Interviewer: The target is the SirB1 N-terminal domain-containing protein from Actinomycetota: MSECMRSEVHGAKSSGSTIRRVGSSTRDSAWAKRRFLDEVSAGGDIALDELAILLPAAIGAVREVDLVGGLTRLDEMAVRVEIPTFAGVCRALFSADFGLRGHRDDYYDPNNSFIETVLDTGRGIPISLSVIAIEVGRRVGVDIVGVGMPGHFLIAERPDTGIIPELFADPFHGDALLDRRGCADLFARLLGAAQQFDVRFLAVTPPMSIVERMLNNLKAIYLRNGDLARLRGVMSLRAAFPGLGRAESDEFRRLMAPFN

The starting nanobody, numbered sequentially along its chain, is: EVQLLESGGGEVQPGGSLRLSCAASGFTFSRNAMSWYRQAPGKQREWVSTIFPAGPTKYAESVKGRFTISRDNAKNTLYLQMSSLRAEDTAVYYCATIVQRSTYWESTLTIYWGQGTLVTVKP

This is the structural model for those sequences.
Amino acid sequence: MSECMRSEVHGAKSSGSTIRRVGSSTRDSAWAKRRFLDEVSAGGDIALDELAILLPAAIGAVREVDLVGGLTRLDEMAVRVEIPTFAGVCRALFSADFGLRGHRDDYYDPNNSFIETVLDTGRGIPISLSVIAIEVGRRVGVDIVGVGMPGHFLIAERPDTGIIPELFADPFHGDALLDRRGCADLFARLLGAAQQFDVRFLAVTPPMSIVERMLNNLKAIYLRNGDLARLRGVMSLRAAFPGLGRAESDEFRRLMAPFN
Amino acid sequence: EVQLLESGGGEVQPGGSLRLSCAASGFTFSRNAMSWYRQAPGKQREWVSTIFPAGPTKYAESVKGRFTISRDNAKNTLYLQMSSLRAEDTAVYYCATIVQRSTYWESTLTIYWGQGTLVTVKP
Repeated sequence: MSECMRSEVHGAKSSGSTIRRVGSSTRDSAWAKRRFLDEVSAGGDIALDELAILLPAAIGAVREVDLVGGLTRLDEMAVRVEIPTFAGVCRALFSADFGLRGHRDDYYDPNNSFIETVLDTGRGIPISLSVIAIEVGRRVGVDIVGVGMPGHFLIAERPDTGIIPELFADPFHGDALLDRRGCADLFARLLGAAQQFDVRFLAVTPPMSIVERMLNNLKAIYLRNGDLARLRGVMSLRAAFPGLGRAESDEFRRLMAPFN
Repeated sequence: EVQLLESGGGEVQPGGSLRLSCAASGFTFSRNAMSWYRQAPGKQREWVSTIFPAGPTKYAESVKGRFTISRDNAKNTLYLQMSSLRAEDTAVYYCATIVQRSTYWESTLTIYWGQGTLVTVKP
């Protein structure tokens, strides 16, 4: 049942060069936005890898995207996983072959949210690192899920029953495995002893909620940085999510009023 | 509903070639890794090869250089081109895939198997 293989080397530098050739596989920002919105609206299975790859182009942070190229990078990482278990994926990604880890020093850099940039630099934020693990896991048959703990984002092995896992990892801090008590200890360190932990904070976060949280993070970053064009891009994508459309439109009008 | 249907098995002389096909339906073929497994009489099922959604491939050491996995996303079909066949390649060959189903509120990851096609390499 195992298709594991150690992943070495690659990762990097295949640079946004012009050599990707026969019939360009790159598409512009308008296409990326349309594809993103179509995926969110379709009501079918969520392609988390595609949404995450499209994201920077879809909000206008880059001029173009190579969706097939981004998917190929994730596939190449999956080729390099030697042991298709939760621990094996975590070791391959966050320790041995790829060494992905948290980027603590540049908290407001939106690039840490873009998974191809994370692959280029080796550094990301909890949620972008988690998306990479989920999608490499899916490729090798390891059912890795996201966990949106308040103040942080974790990954876990899908529980056999219910919605609260037993085995977790924190990609931001490495490949060490945590049980529920380890997560509670982490919560206390991050949010302080006065905040009350609830085991329900460790419930599985489904793919659409992961994407929404990525957009929330970017919205906060662009608001703080004063990048109104990217903020508009993020808010236009958020408006396609259930229950957000009208509120998002009203908020954007209020934000732009001082500039009219 | 996910369905996988293998074909192309048969008898062949040592050193010969066969091409297996797997017709797939009930899921988004282009988004999923597709695999071949095999089971020789009296043995456990073993992994043979995988092709990932964007095209990268991986092979068991015992078949590397002799077998080629490929896919045609327009036809929803997986292939295995087998050459330089040996007696030890005699087995029932299975197509397999791992499908994620995601609704807005939940997701699952399930492995699906075809019914198999027999390959016999005669001494």

Designer: All structures and binding effects here are computed estimates, with no experimental test behind them.

Interviewer: Is binding lost with F52Y in the binder's CDR2?

Designer: Yes, predicted binding declines sharply. F52 rests against the target's D75, A78, V79 and R139. Tyrosine adds only a hydroxyl, yet the variant has no reliable placement, so there are no new contacts to explain the loss. The starting design stays.

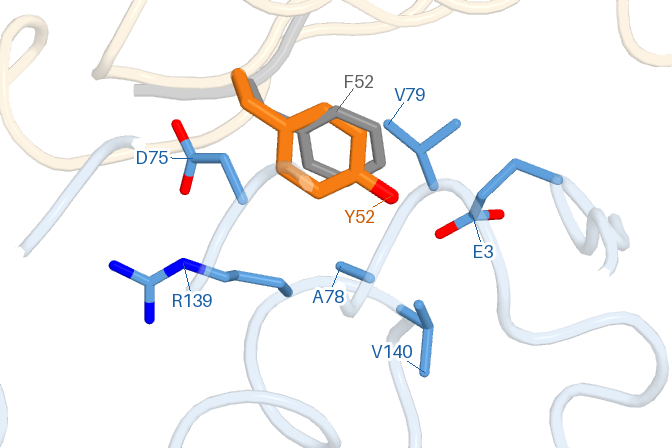
F52Y, laid onto the earlier pose near target D75, A78, V79 and R139, with the old side chain gray, the new one orange and target residues blue. The close-ups each come from a single predicted structure, whose polar contacts are dashed; a bond that most other predictions lack is treated as absent in the text.

Interviewer: Does W105G in CDR3 reduce the binder's hold?

Designer: Yes, the modeled hold is greatly reduced. W105 only grazes the target's P206, but with glycine the binding mode becomes uncertain. Glycine may make the loop too flexible, so tryptophan stays.

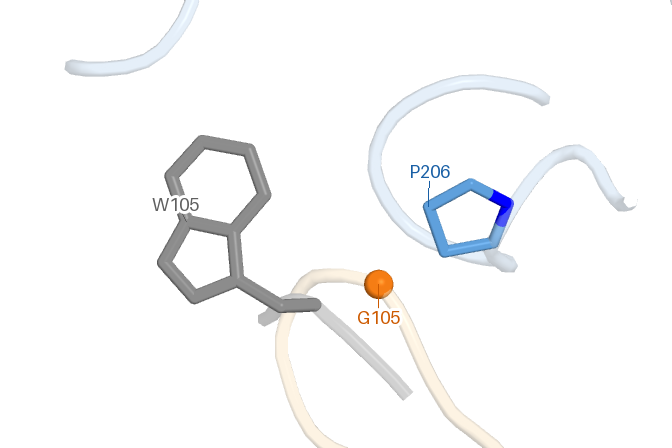
W105G beside target P206.

Interviewer: Explain what Y104F, next door, does to binding.

Designer: It impairs predicted binding and is dropped. Both rings lie against the target's M208 and P242, so the contacts don't explain why the hydroxyl matters.

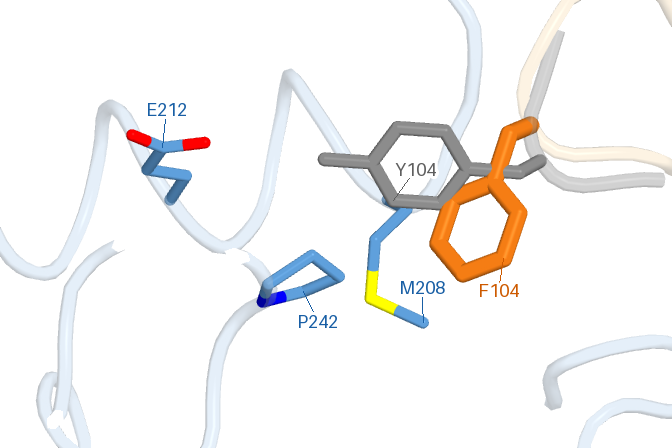
Y104F with target M208, E212 and P242.

Interviewer: Is S107W in CDR3 tolerated without loss of affinity?

Designer: No, much of the expected affinity is lost. S107 touches the target's P207 and hydrogen-bonds to its R158, including through the backbone. The tryptophan variant finds no convincing fit, perhaps because the large ring disrupts that close polar contact. Serine stays.

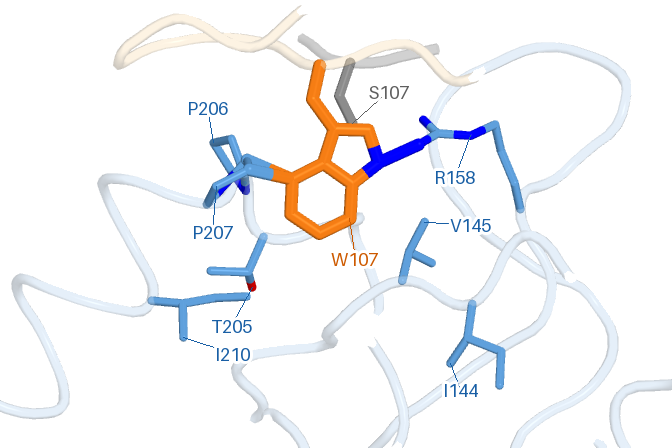
S107W near target V145, R158 and P207.

Interviewer: Is binding lost with Q100R in CDR3?

Designer: No, predicted binding improves. Glutamine simply leans on the target's R138. Arginine keeps that contact and reaches further across the target, forming a salt bridge with E135, hydrogen-bonding to the I46 backbone and touching P207. The pose shifts too: binder Y104 gains a hydrogen bond to target E212, while binder S102 loses its backbone bond to target D45. The gains appear to outweigh that loss and the nearby positive charge of R138. This becomes the best design so far.

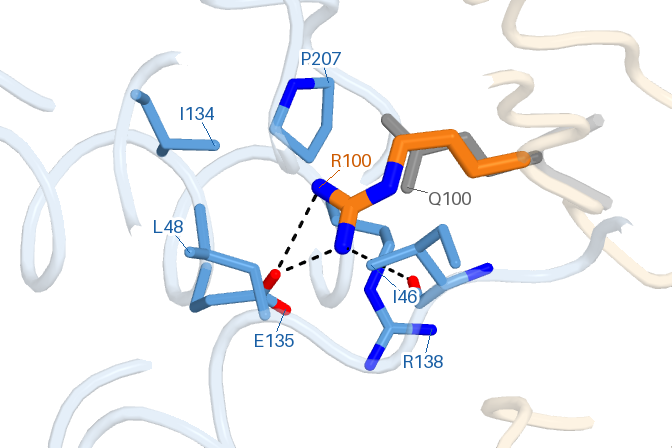
Q100R among target I46, E135, R138 and P207.

Interviewer: With R100 in place, does S107Q weaken the hold?

Designer: Yes, the computed hold is far weaker. Serine still bonds to target R158 and touches P207, whereas glutamine leaves the complex poorly defined. Since polar glutamine and aromatic tryptophan both fare badly, size is probably the constraint. Serine is kept.

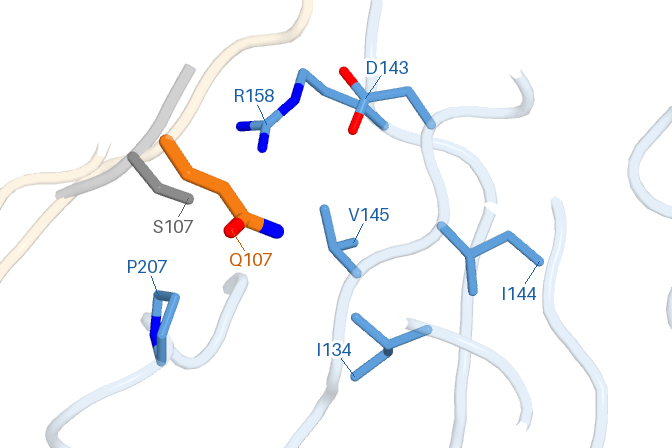
S107Q near target D143, R158 and P207.

Interviewer: Explain what W105G does now that the binder carries R100.

Designer: It again severely impairs predicted binding. A light touch on target P206 gives way to no dependable pose at all. Tryptophan stays, and its value may lie in shaping CDR3.

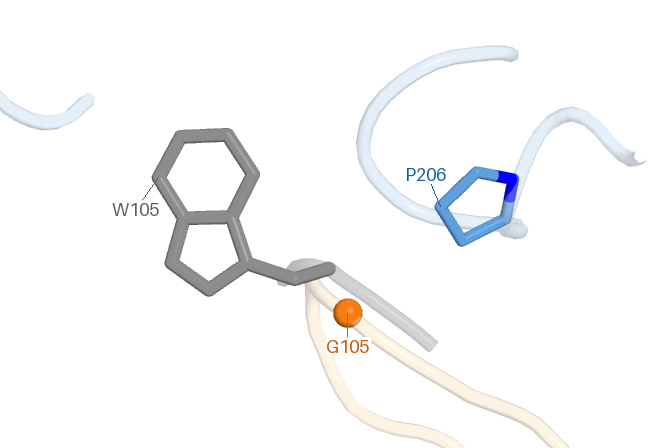
W105G next to target P206.

Interviewer: Is S102N in CDR3 tolerated?

Designer: No, modeled affinity falls steeply. S102 nestles against the target's I46 and P207, and the asparagine variant cannot be placed with confidence. There may be too little room for an amide, so serine remains.

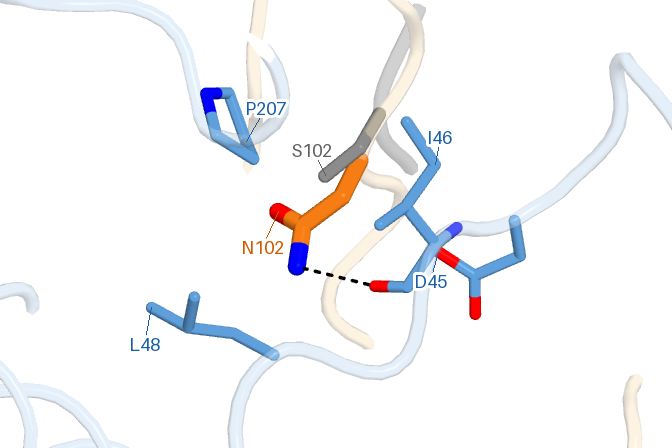
S102N with target D45, I46 and P207.

Interviewer: Is binding lost with Y104M?

Designer: Yes, predicted binding declines. Tyrosine contacts the target's M208, F241 and P242 and hydrogen-bonds to E212. Methionine retains only M208. A flexible chain apparently cannot replace the broad ring and its hydroxyl, so tyrosine stays.

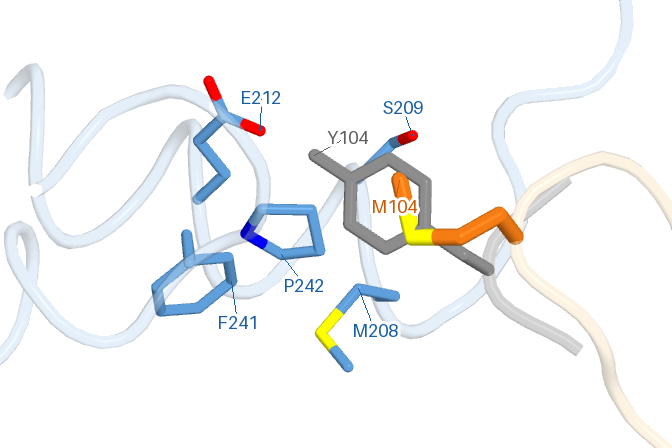
Y104M with target M208, E212, F241 and P242.

Interviewer: Does T108E in CDR3 loosen the binder's grip?

Designer: Yes, the expected grip is much weaker. Threonine and glutamate both merely brush the target's R158, and the pose shifts. No salt bridge forms despite the opposite charges, and these contacts don't account for so large a loss. Threonine is kept.

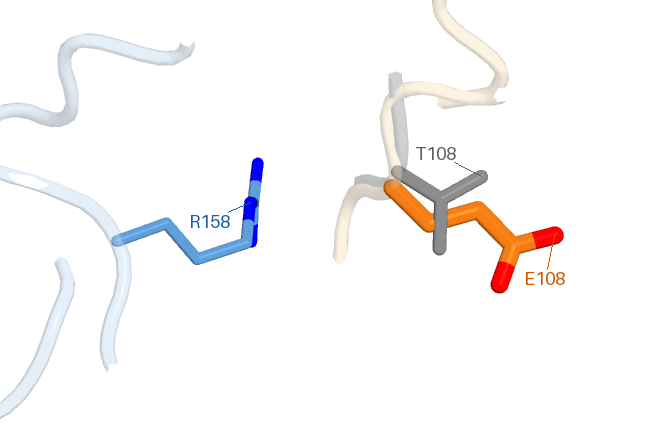
T108E beside target R158.

Interviewer: Explain what Y104R does to binding.

Designer: It greatly impairs predicted binding and is dropped. Tyrosine's packing and its bond to target E212 give way to an uncertain pose. Arginine could in principle pair with E212, but the nonpolar patch of M208, F241 and P242 probably suits a charge poorly.

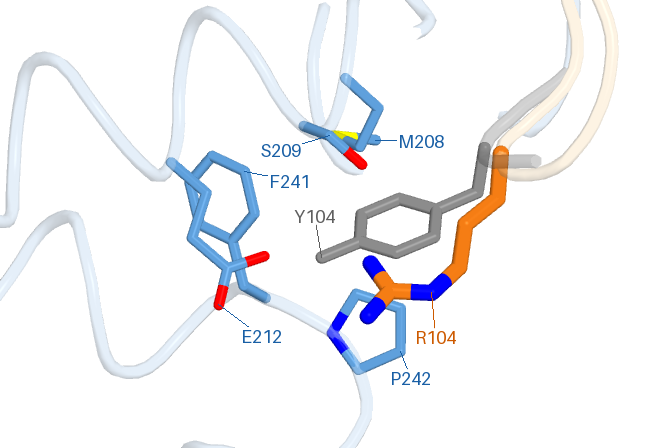
Y104R with target M208, E212, F241 and P242.

Interviewer: Is R101N in CDR3 tolerated without loss of affinity?

Designer: No, the computed loss is large. R101 lies against the target's D45 and forms a salt bridge with it, while the shorter, neutral asparagine hardly reaches it. Binder R100 also loses its bridge to target E135 and ends up near the positive R158, and binder A54 loses contact with target L71. R101 may therefore steady the wider interface, and it stays.

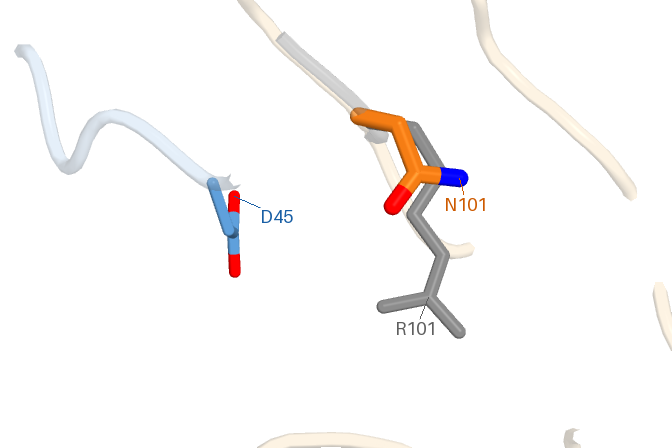
R101N beside target D45.

Interviewer: Is binding lost with F52Y on the design carrying R100?

Designer: No, here predicted binding improves, making this the best design so far. Tyrosine meets the same target residues as phenylalanine, D75, A78, V79 and R139, while binder S107 loses its contact with target P207. Those contacts don't explain the gain. Only Q100R separates this trial from the first, so its shift in pose may let the hydroxyl fit.

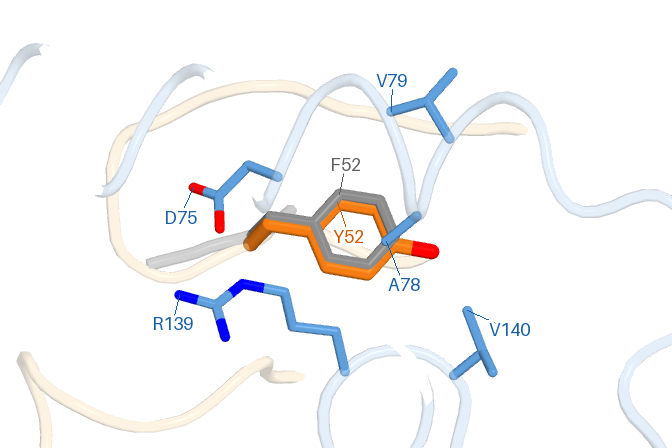
F52Y with target D75, A78, V79 and R139.

Interviewer: Does A54Q in CDR2 reduce the hold?

Designer: Yes, the modeled hold drops sharply. A54 sits against the target's helical L71 and T72 and makes a backbone hydrogen bond to D75. With glutamine no trustworthy pose emerges, suggesting that a longer side chain crowds the helix. Alanine stays.

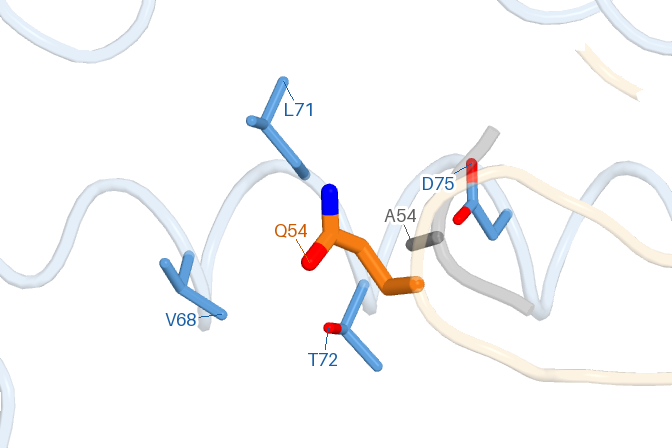
A54Q near target L71, T72 and D75.

Interviewer: Explain what P53L in CDR2 does to binding.

Designer: It enhances predicted binding and is kept. Proline only skims the target's D75 and R139. Leucine presses against R139 and makes a backbone hydrogen bond to D75. Proline lacks a backbone NH, so replacing it plausibly supplies a donor as well as better packing.

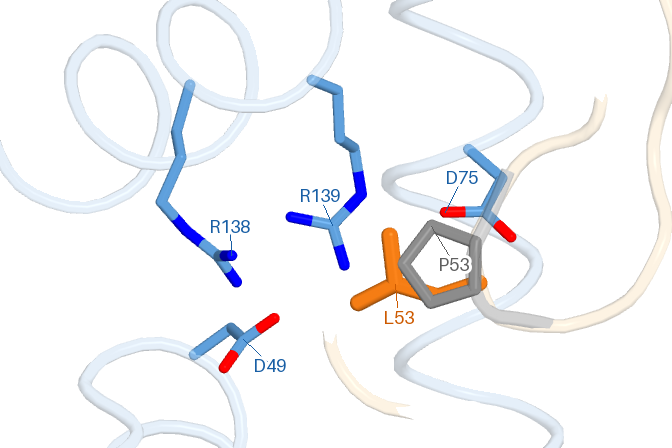
P53L with target D75, R138 and R139.

Interviewer: Which design is best overall?

Designer: The one combining F52Y, P53L and Q100R. It is predicted to bind far better than the start, with a confidently modeled interface: EVQLLESGGGEVQPGGSLRLSCAASGFTFSRNAMSWYRQAPGKQREWVSTIYLAGPTKYAESVKGRFTISRDNAKNTLYLQMSSLRAEDTAVYYCATIVRRSTYWESTLTIYWGQGTLVTVKP

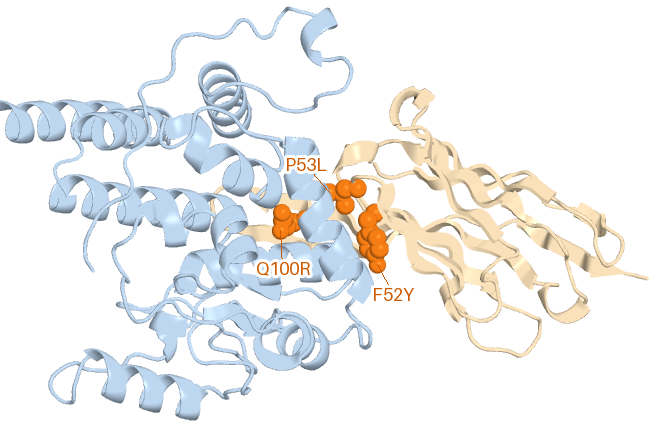
The final complex, with the target pale blue, the binder pale orange and the side chains changed by F52Y, P53L and Q100R as orange spheres.

Interviewer: What does this target want from a binder?

Designer: In CDR3, the predictions favor arginines at binder positions 100 and 101, paired with the target's E135 and D45. They favor small serines at 102 and 107, which in the final design hydrogen-bond to target D45 and R158. Tyrosine is preferred at 104, against target P242, and tryptophan at 105 despite its scant contact.

In CDR2, they favor Y52, provided R100 is present, with L53 and a small A54, all gathered around the target's D75. The binder's R31 also forms salt bridges with target E39 and E50, and its K58 bonds to the backbone of target V79 and V81, though neither position is varied here.

The predictions argue against larger side chains at binder positions 54, 102 and 107, glycine at 105, glutamate at 108, losing the arginine at 101, and trading Y104 for phenylalanine, methionine or especially arginine.